Mutating a minibinder against a barstar domain protein

The target is a barstar (barnase inhibitor) domain-containing protein from Actinomycetes.

Target sequence: MEYRQLFADVRRRPGSYGLSGSFREAVAFINGCDAGNSWGLLVGFREWLALKANTEANLAWPFLVLEIAHVTAGDSEAGLALSSADEVKALEVLFEELDSFLTARNGAHGATVVIAKYLQRRG

Starting binder sequence: SKEEEIELMAKFYKKAINAKTLEEAKKVLEEAQKAGMESLELNFVKLAIQLIKEGKSPEEIRKEALDFLKEMAKYSKTFREALKRVQ

Modelled complex:
């Protein structure tokens, strides 16, 4: 499965995948893909996002996306349900960073480079 | 404690390197998660799983997994100590 093509299609037509276009649903879909790949699809992604946010990789990756997008989750949930305006910003960052990450990582082996860069910056 | 953290890393990294099947490696990941290993530390086990899925030989998996630890060891005392115990 070519995941960059899949995620571009999910972004363009979420309804074809049973999604309403929310950030929370996109996160769940991507996590499902990761689980279906034995948790290896996103190896290094949290560290990639932490580098972009200039922060510690001590949050789950969806919250690091929100940090980059400068979005704060609403009061009534686990932090992934957003206002309509915030949904647009968060989804843009999510899909753009995910695509950039999968391109730059160049498979599972490139995760080493990303994680090492994170550790080097962290000190 | 830091010593307990390093011991867990070494334990599960040895198991991950020596896993012969995808199911065996997935079980190592599950056990490492239940043992409380941090997300950063779990990346090694996830990498080993991906190498098995790619159909790499046991020799290739060991080399690439150790290369990962060697690279992390340049920037982390914790990974450096774990690497000493895995080798």
């Amino acid at each position: 499965m070519e995941y960059r093509q899949l995620f571009a299609d999910v972004r363009r037509r979420p309804g074809s995948y049973g999604l309403s276009g929310s950030f929370r649903e996109a996160v769940a879909f991507i996590n499902g893909c990761d689980a279906g790949n034995s948790w290896g699809l996103l190896v290094g992604f949290r560290e990639w996002l932490a580098l972009k946010a200039n922060t510690e990789a001590n949050l789950a990756w969806p919250f690091l996306v929100l940090e980059i997008a400068h979005v704060t989750a609403g009061d009534s949930e686990a932090g992934l349900a957003l206002s309509s305006a915030d949904e647009v910003k968060a989804l843009e960052v999510l899909f753009e960073e995910l695509d950039s990450f999968l391109t730059a990582r160049n498979g599972a082996h490139g995760a080493t480079v990303v994680i090492a860069k994170y550790l080097q910056r962290r000190g | 404690s830091k010593e307990e953290e390093i011991e867990l890393m070494a334990k599960f990294y040895k198991k991950a390197i020596n896993a012969k099947t995808l199911e065996e490696a997935k079980k190592v990941l599950e056990e490492a998660q239940k043992a409380g290993m941090e997300s950063l530390e779990l990346n090694f086990v996830k990498l080993a799983i991906q190498l098995i899925k790619e159909g790499k030989s046991p020799e290739e998996i060991r080399k690439e997994a150790l290369d990962f630890l060697k690279e992390m060891a340049k920037y982390s005392k914790t990974f450096r100590e774990a690497l000493k115990r895995v080798q």

All structures and outcomes here are computed predictions, not measurements, and real binding may differ.

The first design makes the binder mutations K53T + E71I and ranks far worse than the start. K53, in helix 3, hydrogen bonds to target N37, including its backbone, whereas threonine finds no steady partner. I71, in helix 4, rests against target T112 as the glutamate did. The lost hydrogen bonds may contribute, but the two mutations cannot be separated. The start remains the running best.

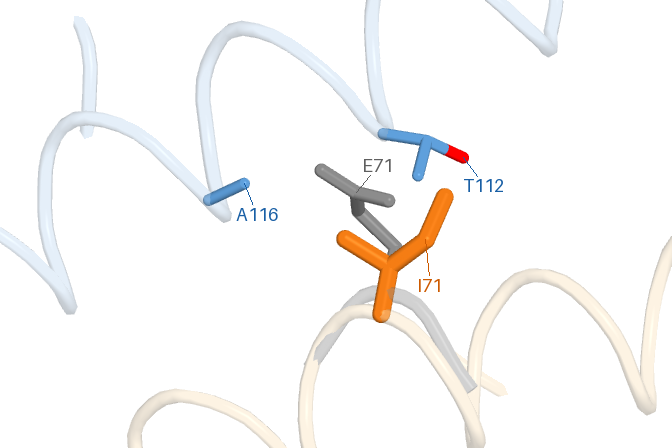
E71I beside target T112 and A116, with the old side chain gray, the new one orange and target residues blue. Only one of the repeated predictions is pictured each time, with dashes for its possible hydrogen bonds; the discussion ignores those that don't recur across predictions.

With K26L + K53Q, predicted affinity is about the same, and neither mutation is kept. Leucine preserves the contact with target S38. Glutamine trades the hydrogen bonds to target N37 for one to S38, which binder I49 now also meets. These gains may offset the contacts lost with target W39 and G40.

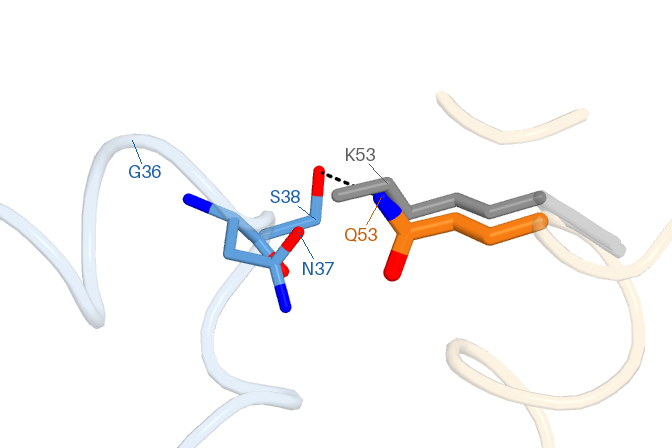
K53Q with target G36, N37 and S38.

K46Y alone ranks worse. In helix 3, both lysine and tyrosine lie against target W39 and V43, so the contacts do not explain the drop. Perhaps a flexible aliphatic stem fits this hydrophobic patch better than a rigid ring.

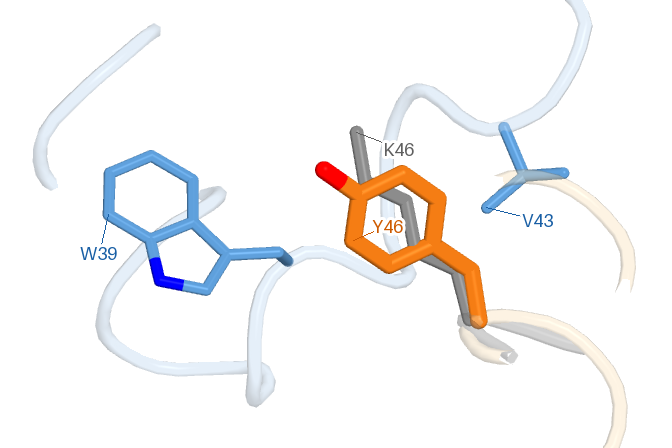
K46Y with target W39 and V43.

Next comes M72L + Y75H, in helix 4, and predicted affinity increases. Leucine keeps methionine's contacts with target I115, A116 and L119, while histidine keeps tyrosine's with target L119 and Q120 and adds A116. Binder F68 shifts from target I115 to A108 and H109. The more compact pair may seat the helix better, though neither mutation can take the credit alone. This becomes the running best.

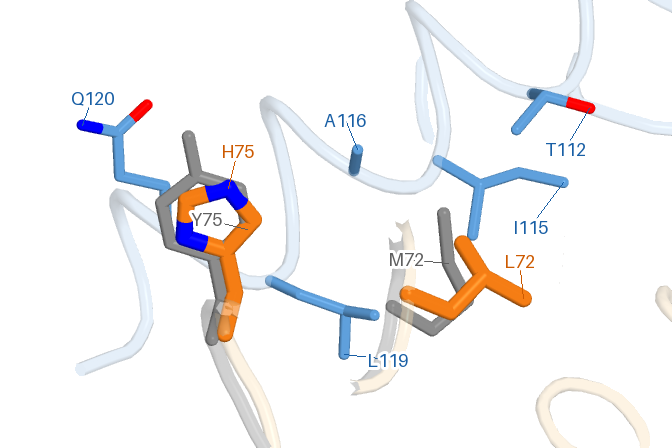
M72L + Y75H with target T112, I115, A116, L119 and Q120.

The predicted effect of K26R + L40I + E71R + F79Y is strongly negative. The binder can no longer be placed reliably, so its new contacts are unknown. Previously, L40 and F79 both met target L119, K26 met target S38 and E71 met target T112. Altered packing around L119 or the charge reversal at binder position 71 could be responsible.

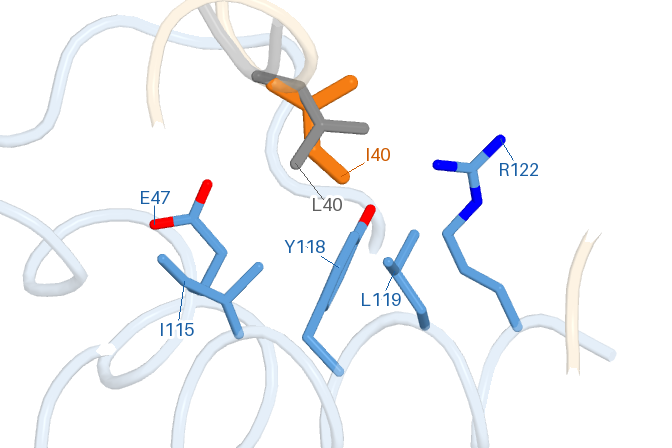
L40I with target E47, I115, Y118, L119 and R122.

For K46M + K53R, predicted affinity is lower than for the running best. Methionine retains target V43 but loses W39. Arginine still hydrogen bonds to target N37, though no longer to its backbone. Helix 3 gains contacts with target A108 and A111, which apparently do not make up for the losses.

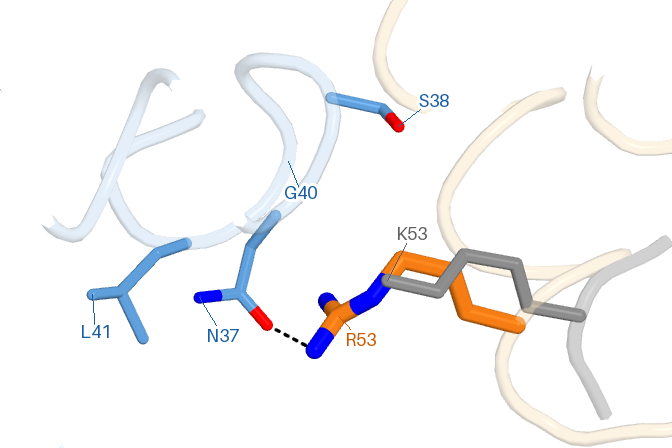
K53R with target N37, S38, G40 and L41.

S39D + H75L ranks far worse. Aspartate turns a marginal contact with target R46 into a salt bridge, but leucine gives up target L119 and Q120, keeping only A116. Contacts with target W39, G40 and I115 are lost elsewhere. The reduced packing plausibly outweighs the new charge pair.

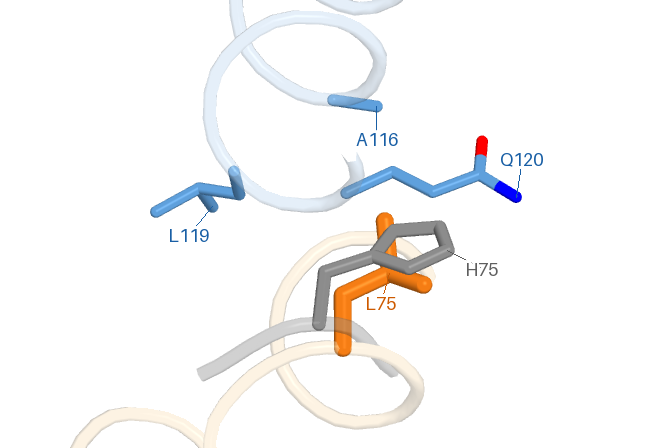
H75L with target A116, L119 and Q120.

With the single mutation N43Y, predicted affinity decreases sharply. N43, in helix 3, fits against target V43 and I115 while hydrogen bonding to target E47. The tyrosine design yields no trustworthy arrangement of the complex, which suggests that the ring is too bulky for a site suited to a small amide.

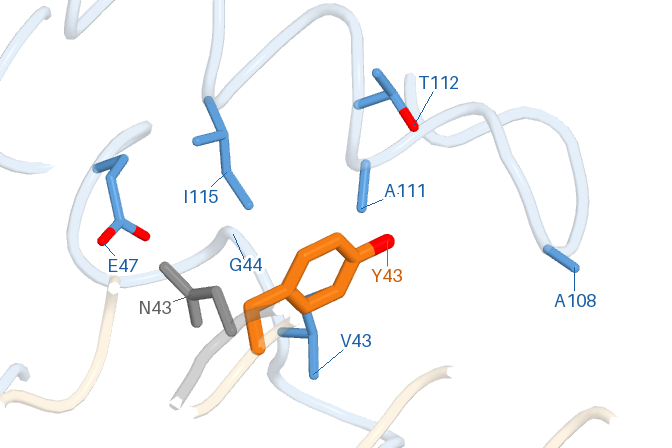
N43Y among target residues including V43, G44, E47 and I115.

Q33L + N43Y also ranks far worse than the running best, again with an uncertain binding mode. Q33, in helix 2, has no lasting target contact to begin with, and leucine there does not rescue the design. N43Y is probably enough to explain the result.

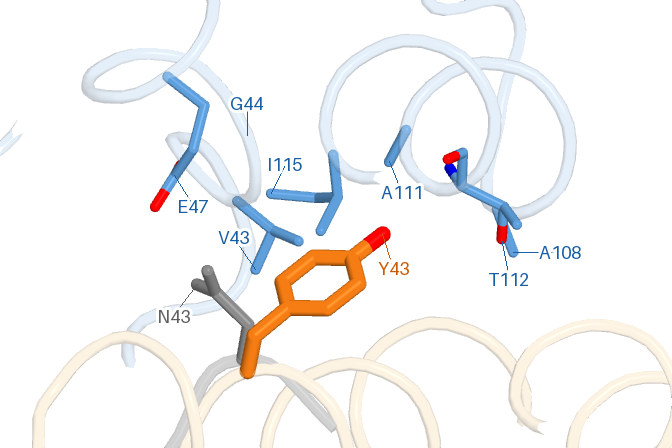
N43Y in the double mutant, near target V43, E47, T112 and I115.

For L40R + L47D + Q50M + F79I, predicted affinity is much lower, and the binder's position is unresolved. In the running best, L40 contacts target E47 and L119, and L47 contacts target V43, A108 and T112. Burying charges in place of these leucines is likely costly, although the changes facing target G40 (Q50M) and L119 (F79I) may also matter.

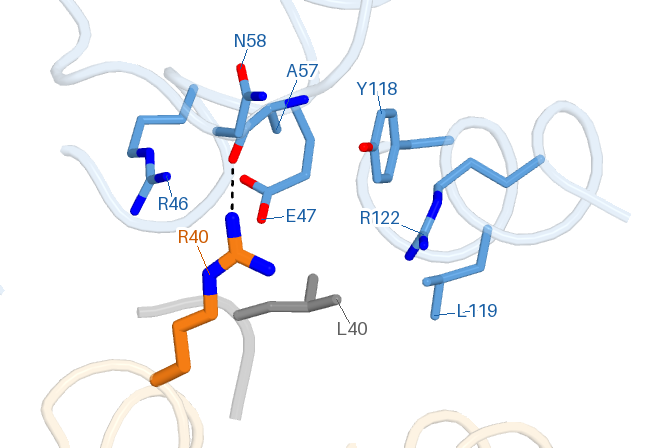
L40R near target R46, E47, Y118, L119 and R122.

L40R + F68R + E71K + L72R has a large negative predicted effect, with no dependable model of the complex. F68 and L72 ordinarily cover the target helix from A108 to L119, with E71 alongside at target T112. Four new positive side chains, three replacing hydrophobic ones, probably disrupt the packing and may repel one another.

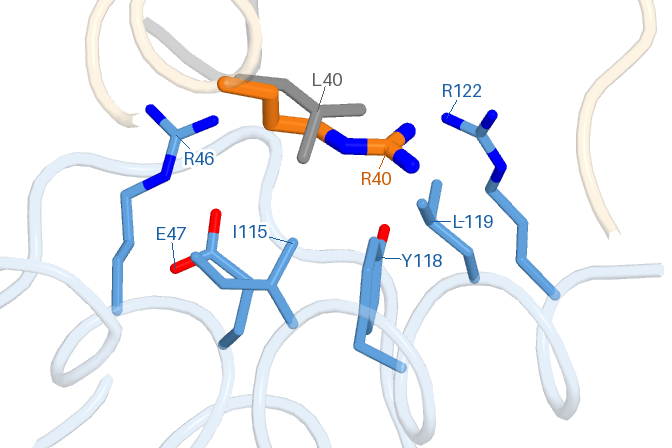
L40R laid onto the earlier design's pose, near target R46, E47, L119 and R122.

The design with S39R + L40Y + I49S + H75W ranks far worse and cannot be docked with confidence either. Arginine would put a positive charge near target R46, the larger rings might crowd target L119, and serine replaces an isoleucine that only grazes target S38. No single cause can be picked out.

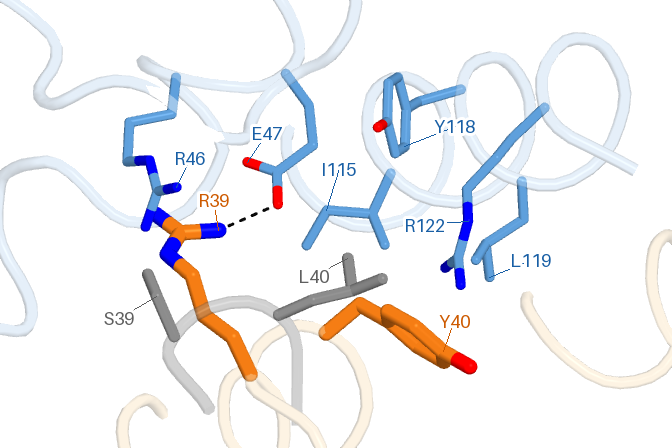
L40Y + S39R with target R46, E47, I115, Y118, L119 and R122.

K53L alone ranks better and becomes the running best. Leucine replaces the hydrogen bond to the backbone of target N37 with a packing contact on that residue. Binder L47 gains target A111 and I115, and I49 settles against target S38, while Q50 leaves target G40. The hydrogen bond is thus dispensable here, perhaps because helix 3 packs more fully.

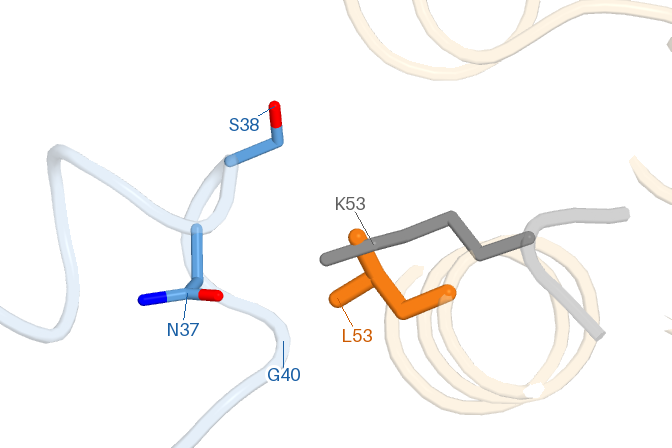
K53L with target N37, S38 and G40.

On adding M9L + I49V, predicted affinity decreases greatly. Position 9, in helix 1, makes no steady target contact with either side chain, and valine still meets target S38. Binder L47, however, loses target T112 and I115, hinting at an indirect effect through the binder's own packing.

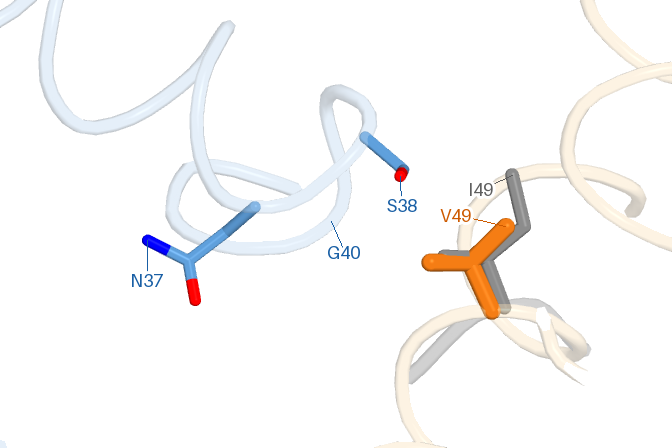
I49V with target N37, S38 and G40.

The predicted effect of K26E + I49V + I52V + L53K is positive, making this the running best. Glutamate, a good acceptor, hydrogen bonds to target S38 and rests against it, where lysine only brushed it. V49 eases away from S38, and position 52 still lacks a steady target contact. The restored K53 again bonds to the backbone of target N37, Q50 regains target G40, and L47 releases target A111 and I115. The new bond from E26 is a plausible source of the gain, but it is not tested alone. I49V is evidently tolerable in this combination.

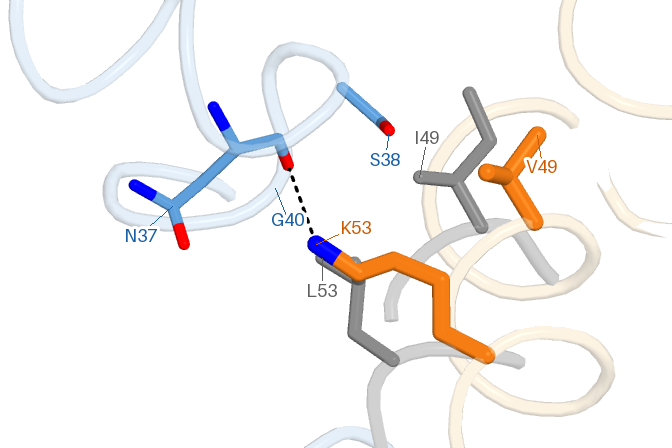
L53K + I49V with target N37, S38 and G40.

L22E + N43M + Q50M + F68Y ranks worse. M50 leaves target G40 for V43, R105, G107, A108 and A111, and Y68 adds a hydrogen bond to the backbone of target H109. However, M43 loses target V43 and the bond to E47, K53 loses its bond to target N37, and position 22 loses a faint contact with target S38. The added contacts seem unable to repay these losses.

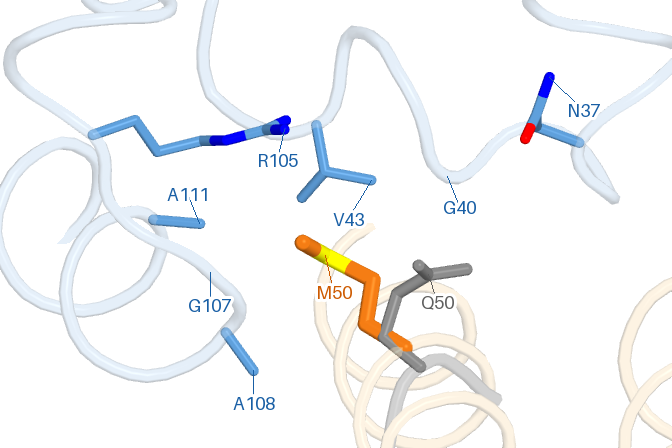
Q50M near target G40, V43, R105, G107, A108 and A111.

The best design overall carries K26E + I49V + I52V + M72L + Y75H. It ranks far better than the start, and its interface is confidently predicted.

Final binder sequence: SKEEEIELMAKFYKKAINAKTLEEAEKVLEEAQKAGMESLELNFVKLAVQLVKEGKSPEEIRKEALDFLKELAKHSKTFREALKRVQ

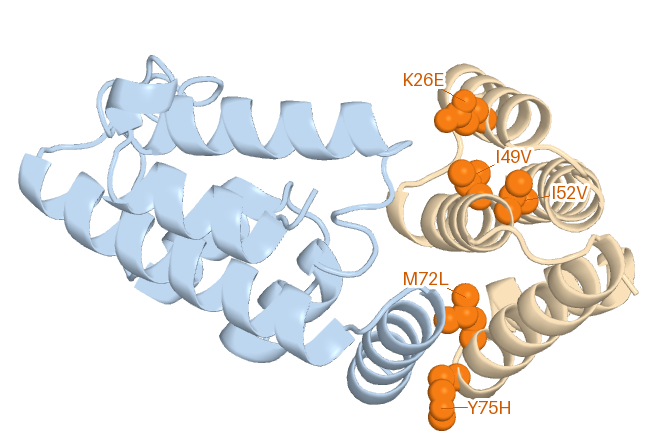
The final complex, with the target pale blue, the binder pale orange and side chains that differ from the start as orange spheres.

The predictions favor an interface carried by binder helices 3 and 4. Hydrophobic L40, L47, F68, L72 and F79, together with H75, cover target V43 and the target helix from A108 to Q120. Position 43 favors a small polar side chain, asparagine, that can hydrogen bond to target E47, and position 46 favors lysine over tyrosine against target W39 and V43. At the edge formed by target N37 and S38, the best combination has glutamate at binder position 26 and lysine at 53, although leucine at 53 outranks lysine in the only direct comparison.

The predictions disfavor a bulky ring at binder position 43, and combinations that put charges at 40, 47, 68 or 72 or pull position 75 away from target L119 and Q120. They favor preserving this central packing over gaining a salt bridge or extra contacts at its expense.